An exposed β-strand edge poses a double problem for a binder: its backbone needs hydrogen-bond partners, while the surrounding mix of hydrocarbon, polar and charged side chains needs a complementary surface. Here such an edge, flanked by helices and loops, belongs to an acyl-CoA thioesterase from Pseudomonadota. All structures and changes in binding described here are computational predictions, not measurements.

The target, possibly a single domain of the enzyme: MYQEQYFLTIRDINYGNHMDHLALLNYLHETRVRFLRKSGYSEIDVDGLGTGLVVAELQCNYRKECFYGEKITVKMNLELLSPMKLRLNYQVTKNEGEVAANAIIRLAFLDRNKKVVVVPQWLQNLAKG

The starting 63-residue minibinder: MLSLVLSVLGEIFTFEFPESAFDGPISIIRLPRLRDSDGNEFDVTIRYDREENTLTVRVRLFN

Co-folded model of the target and the binder:
């Protein structure tokens, strides 16, 4: 389980005085980028061999509104769907541990020739653990 | 304005939408076919279901 915490800023807030739906997706993206970076990788190179990831599907179910100045926690775990498909499962909680959203992001991995390849082994290992 | 950032084949795409794009009970946005710098083409579909309060984004690659 990987997690990051964020304080919502005014850029995240829409006219309804709460976090807009697309702003939440940016926090999910940031969390994935930070996760890769802590392992020494990036979205364009997840294995040191130039393998890139692509988001094939994202689904976000919004449970509770989040407001300016609130702290959110984005929890992310990995699930191996098949040898070539990895799913990130997200739970977003606010301040007192209330679930604000759930999300999934399905990833595919492409080599330098843009051919779909097996999920990098280190990611497969994390998904099993 | 609402902003969506996607990473596709190592290239970053940013899409901006007016908040009114998601006003209906079911909102479907089909972006024009996109092309990366290597010539790969793909479609992006965004669907929002207000009753279920669920946003779905799907990316389909063409090779």
């Amino acid at each position: 389980m990987y997690q990051e915490q964020y304080f919502l800023t005014i850029r995240d807030i829409n006219y309804g005085n709460h976090m807009d739906h697309l702003a939440l997706l940016n926090y999910l993206h940031e969390t994935r980028v930070r996760f890769l970076r802590k392992s020494g990788y990036s979205e364009i190179d997840v294995d040191g061999l130039g393998t890139g990831l692509v988001v094939a599907e994202l689904q976000c179910n919004y449970r509770k509104e989040c407001f300016y100045g609130e702290k959110i926690t984005v929890k992310m775990n990995l699930e191996l769907l098949s040898p070539m498909k990895l799913r990130l499962n997200y739970q977003v909680t606010k301040n007192e541990g209330e679930v604000a959203a759930n999300a999934i992001i399905r990833l595919a991995f492409l080599d330098r020739n843009k051919k779909v390849v097996v999920v990098p082994q280190w990611l497969q290992n994390l998904a099993k653990g | 304005m609402l902003s969506l950032v996607l990473s596709v084949l190592g290239e970053i795409f940013t899409f901006e939408f007016p908040e009114s794009a998601f006003d209906g009970p079911i909102s479907i946005i089909r972006l024009p076919r996109l092309r990366d710098s290597d010539g790969n083409e793909f479609d992006v579909t965004i669907r929002y279901d207000r009753e279920e309060n669920t946003l779905t984004v799907r990316v389909r690659l063409f090779n």

Binder strand 6 pairs with the target edge, with N53, L55, V57 and V59 making backbone hydrogen bonds to target Y62, C60, L58 and A56, respectively. Each round tests a script-chosen substitution on the template, meaning the best design so far, and only improvements are carried forward.

Round 1 tests the loop substitution L9M, which is expected to make little difference. Leucine rests against target L110, and the longer, flexible methionine also reaches V54. That added nonpolar contact brings no evident benefit, so leucine stays.

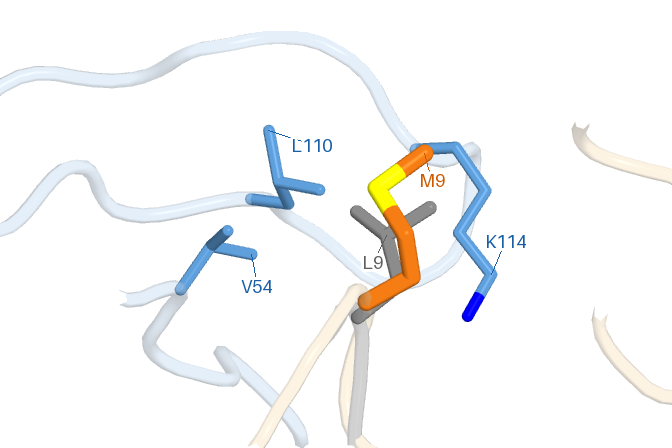
L9M near target V54, L110 and K114, with the old side chain gray, the new one orange and target residues blue. These views use one predicted model apiece and draw its polar contacts as dashes; some don't hold up in repeat predictions, and the text doesn't count them.

S7P, in strand 1, is predicted to be neutral in round 2. Proline retains serine's backbone hydrogen bond with target V55 and adds packing against E43, L53 and V55. At target N61, binder T54 gains a contact while binder E52 loses a hydrogen bond, so the changes may offset one another.

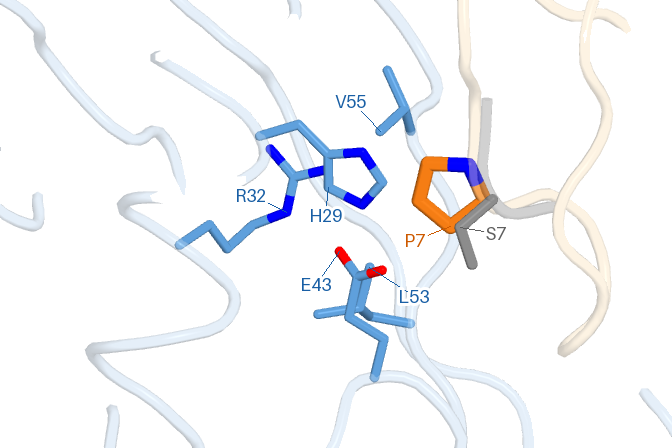
S7P with target E43, L53 and V55.

In round 3, V57K on strand 6 is expected to hurt. Both valine and lysine pair with the backbone of target L58 and pack against that residue, so the contacts do not explain the result. A charge beside leucine, or the loss of valine's strand-favoring shape, may be responsible.

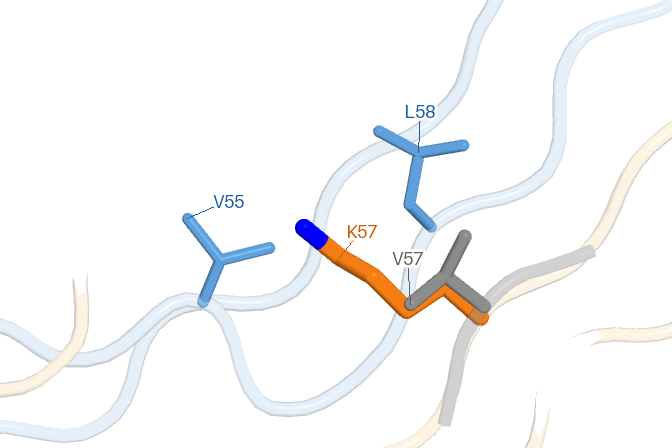
V57K beside target V55 and L58.

Round 4 tries V57T, also expected to hurt. Contacts with target L58 persist and binder V5 gains a backbone hydrogen bond to target N26, but binder E52 loses its bond to target N61 and binder V59 its packing on target A56. Threonine nearly matches valine in shape, suggesting that polarity itself is unwelcome here.

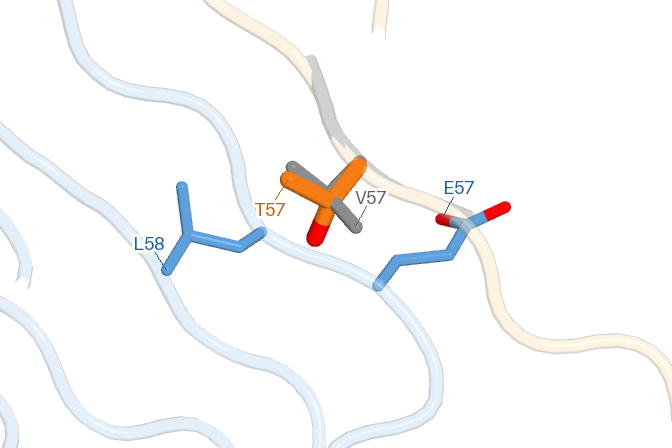
V57T beside target E57 and L58.

Further along strand 6, V59K is predicted to hurt in round 5. Lysine preserves the backbone pairing with target A56 but lacks valine's packing against it, and binder L9 loses contact with target L110. A compact nonpolar group probably fits against this alanine better than a long, charged one.

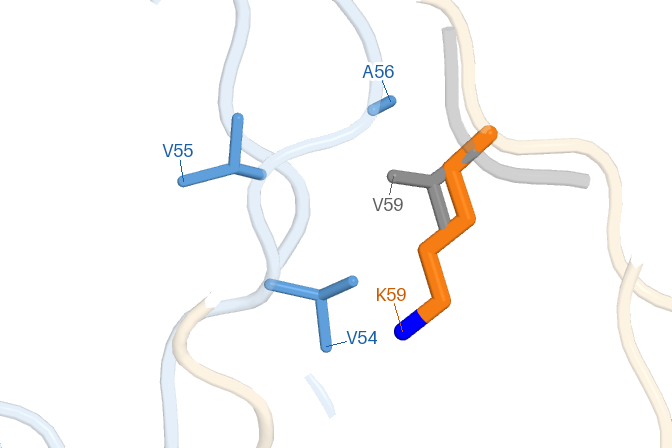
V59K with target V54, V55 and A56.

Round 6 places L2R in strand 1, with no appreciable change expected. Where leucine touches only target L22, arginine also reaches N14 and forms a salt bridge with D20. Binder V59 meanwhile loses its packing on target A56, which, with the cost of desolvating the charges, may cancel any gain.

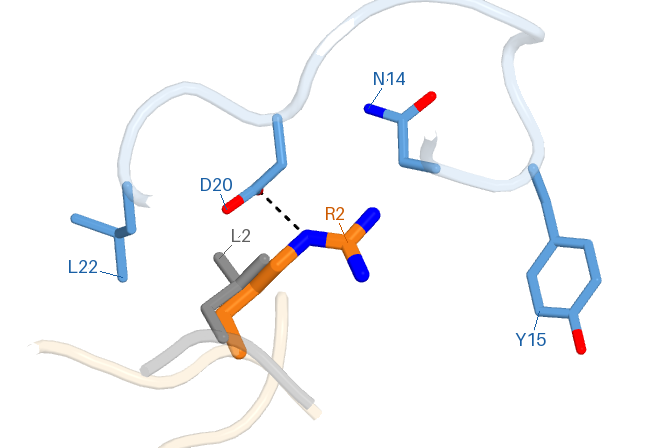
L2R among target N14, Y15, D20 and L22.

R58W, on strand 6, is expected neither to help nor to hurt in round 7. Tryptophan lies against target E57 as arginine does, but cannot form its salt bridge. The ion pair may contribute little, or the broad ring may compensate for it.

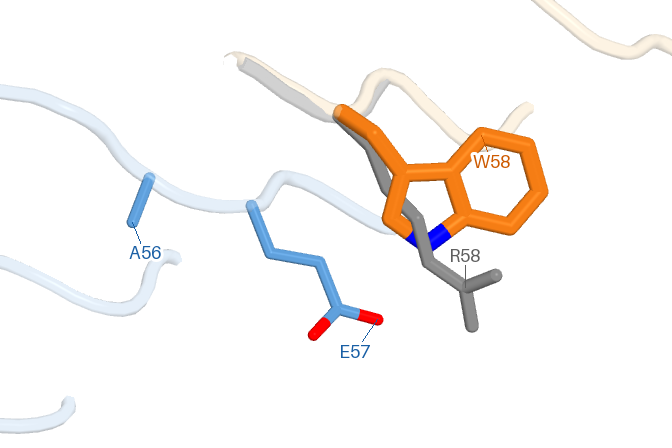
R58W next to target A56 and E57.

In round 8, L61M near the end of strand 6 leaves predicted binding about the same. Leucine only grazes target L110, whereas methionine settles against V54. The two nonpolar side chains appear to serve about equally well at this patch.

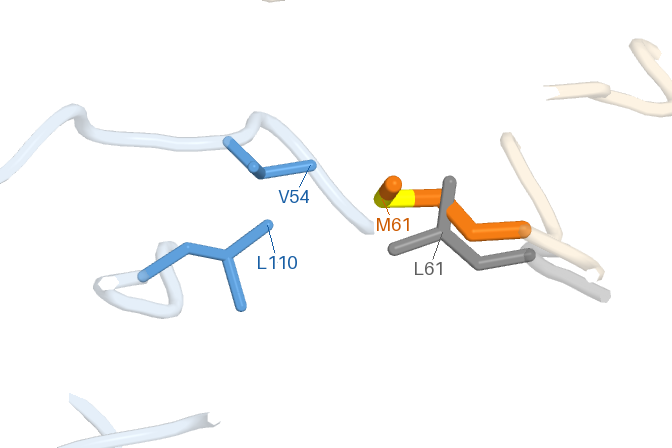
L61M with target V54 and L110.

Little effect is expected from V5L, the strand 1 substitution of round 9. Valine sits at the limit of contact with N26 and H29 on a target helix. Leucine reaches far enough to pack against N26, but hydrocarbon against a polar amide probably offers little.

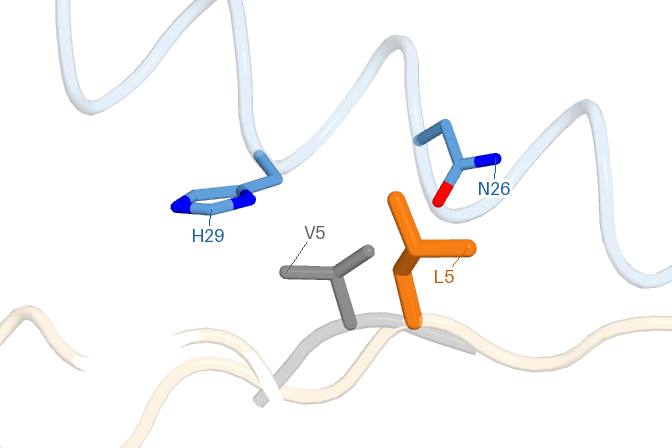
V5L near target N26 and H29.

Round 10 tests L9Y, which is expected to help. Tyrosine keeps leucine's contact with target L110 and adds both packing and a backbone hydrogen bond to K114, although binder E52 loses its bond to target N61. The ring plausibly spans the leucine and the lysine's hydrocarbon stem, as methionine does not. L9Y enters the template.

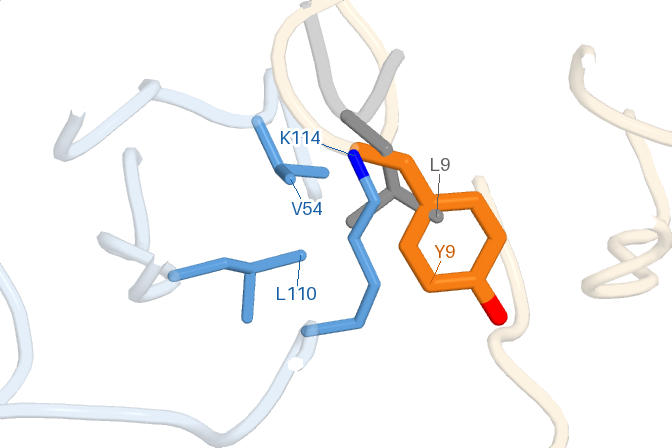
L9Y with target V54, L110 and K114.

N63Q, at the binder's C-terminus, is predicted to be neutral in round 11. Either amide hydrogen-bonds to the backbone of target K114, so the extra methylene seems immaterial. The bond from binder E52 to target N61 returns without evident benefit.

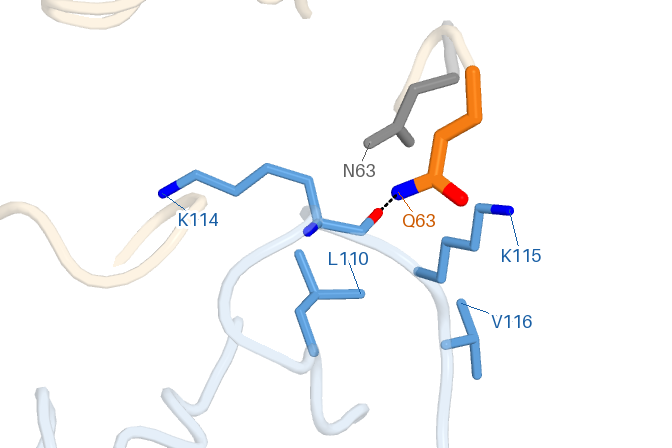
N63Q near target K114, K115 and V116.

In round 12, Y9E is expected to hurt severely. Glutamate still touches target L110 and K114, and adds packing on V54, backbone pairing with L53 and a salt bridge with K114. However, the hydrogen bonds to target K114 from the binder's position 9 backbone and from N63 disappear. A carboxylate on this largely nonpolar patch probably costs more than the ion pair returns.

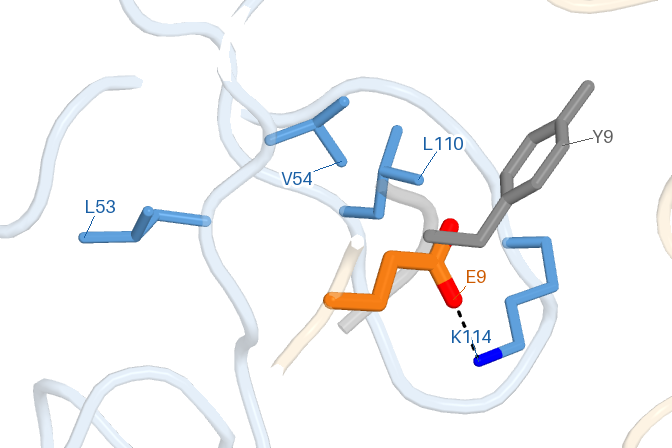
Y9E among target L53, V54, L110 and K114.

Round 13 makes the neighboring loop substitution G10Q, predicted to help. Glycine scarcely reaches target I44 and L53, whereas glutamine packs against I44, G52 and K114 and hydrogen-bonds to the backbones of G50, L110 and D111. Its amide, both donor and acceptor, appears to bridge these target loops. Binder S7 trades a hydrogen bond to target E43 for packing, and binder L55 gains contact with target L22. The template now carries L9Y and G10Q.

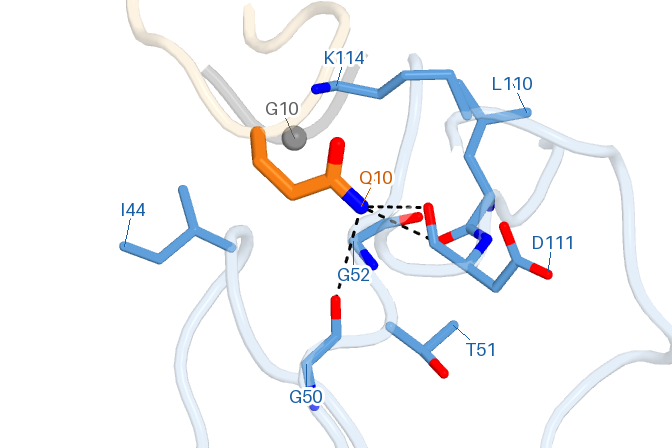
G10Q with target I44, G50, G52, L110, D111 and K114.

V57R is expected to hurt badly in round 14. Arginine retains valine's contacts with target L58, but binder V5 and S7 lose their packing on target H29 and E43, respectively, and binder Q10 loses its bond to target G50. Together with lysine and threonine, this points to a preference for a nonpolar residue at position 57.

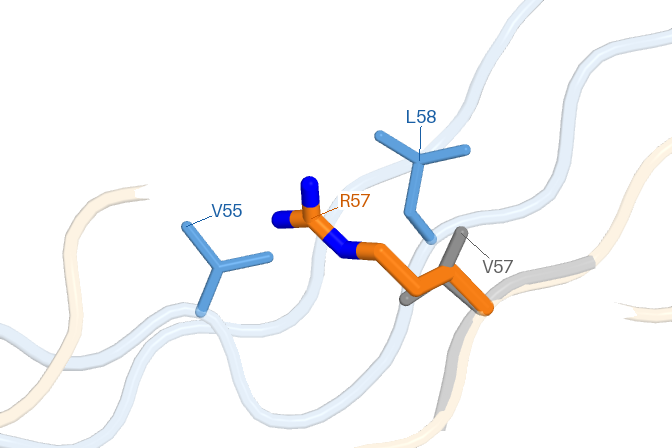
V57R beside target V55 and L58.

Round 15 puts E11W in strand 2 and is predicted to hurt greatly. Glutamate only brushes target I44, and tryptophan finds no stable contact at all. Adjacent binder Q10 loses its bond to target G50 and its packing on G52, suggesting that the damage is indirect, through a disturbed loop.

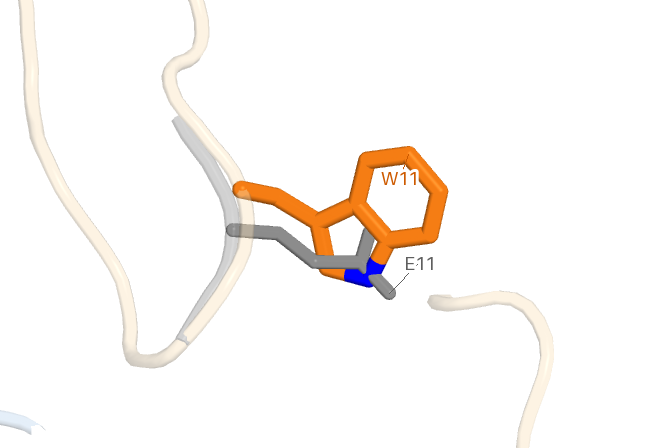
E11W, with no target residue close enough to be drawn.

In round 16, Y9K is expected to hurt substantially. Tyrosine's packing on target L110 and K114 gives way to glancing contacts, and binder Q10 again loses its hold on target G50 and G52. New contacts from binder D38 and N40 to target K114 do not make up the difference. With either charge faring poorly, the uncharged ring seems to be what suits this position.

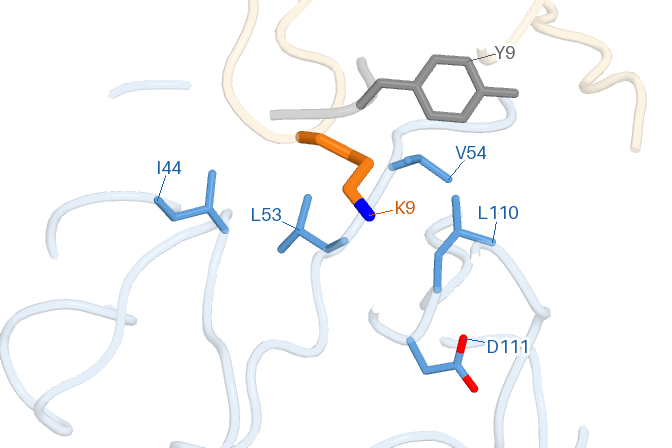
Y9K near target I44, L53, V54, L110 and D111, with the old binder laid onto the new pose.

No real change is expected from R58I in round 17. In this template's model, arginine merely skims target A56, and isoleucine does little more at A56 and E57. As with tryptophan, position 58 appears tolerant.

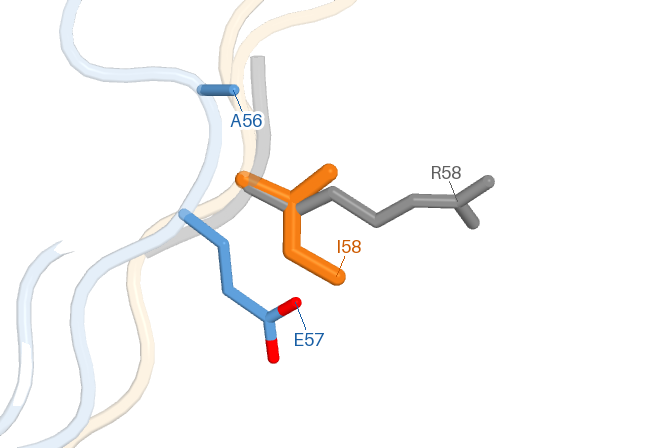
R58I next to target A56 and E57.

Round 18 tests V59M, predicted to hurt severely. Methionine keeps the backbone pairing with target A56 but shifts its packing from A56 to V55. Binder L4 gains contact with target L25, while binder Q10 loses its bonds to target L110 and D111. Since both lysine and uncharged methionine do poorly, valine's short, branched shape probably matters.

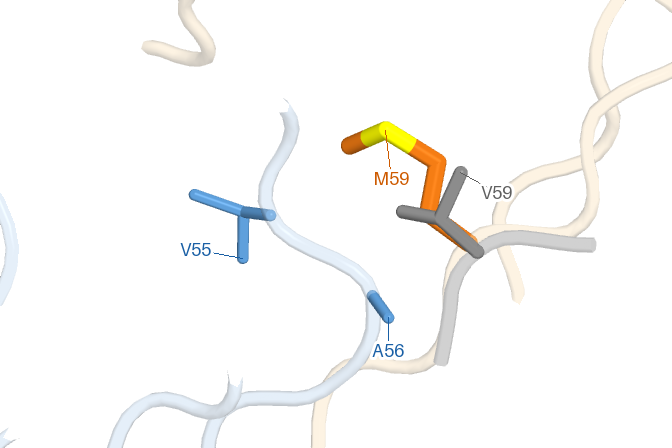
V59M with target V55 and A56.

L2Q, in strand 1, is expected to help in round 19 and is retained. Both side chains lie against target D20 and L22; elsewhere, binder E19 gains contact with target N14 and binder L55 loses contact with target L22. These changes do not clearly explain the gain, though a neutral amide may suit a spot between a carboxylate and a leucine.

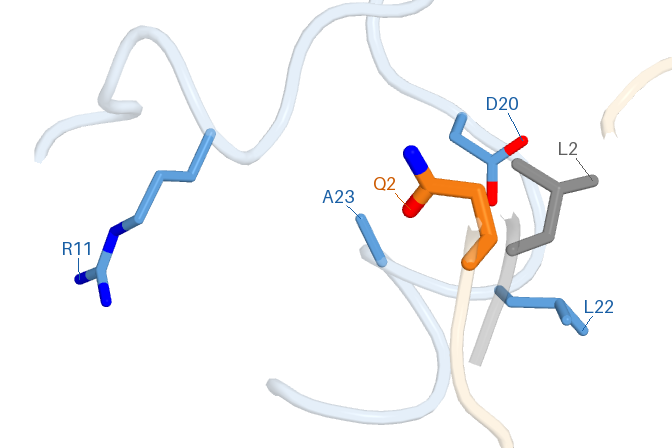
L2Q near target R11, D20, L22 and A23.

The best design overall combines L2Q, L9Y and G10Q. Its interface is modelled with confidence, and it is predicted to bind far better than the starting design.

Its sequence: MQSLVLSVYQEIFTFEFPESAFDGPISIIRLPRLRDSDGNEFDVTIRYDREENTLTVRVRLFN

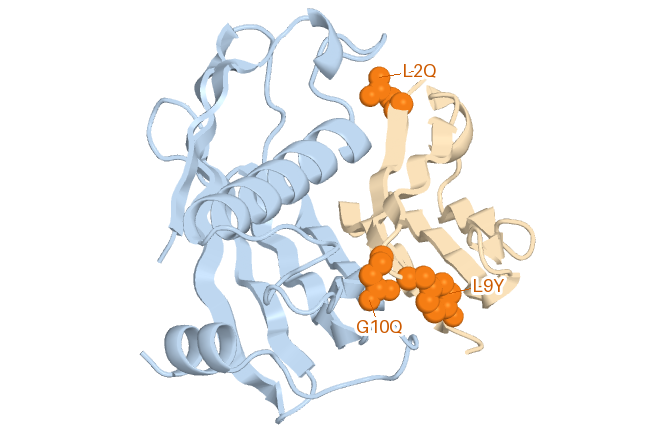
The final complex, with the target pale blue, the binder pale orange and side chains that differ from the start as orange spheres.

The predictions favor a binder that pairs a strand with the target edge from A56 to Y62 and presents compact nonpolar side chains along it. Valine is the preferred residue among those tested at binder positions 57 and 59, facing target L58 and A56. Beside this strand, the models favor an aromatic residue at binder position 9, across target L110 and K114, and glutamine at position 10 to reach the backbone of the target loops. At binder position 2, near target D20 and L22, they prefer a neutral amide to leucine. Binder positions 5, 7, 58, 61 and 63 tolerate the substitutions tried without gaining from them.

The same predictions disfavor polar or charged groups at binder position 57, long side chains at 59, either charge at 9 and tryptophan at 11. New salt bridges bring no net gain in these rounds, and several of the largest predicted losses coincide with disturbed contacts at binder Q10, so a substitution is best judged by its effect on that loop as well as by its own contacts.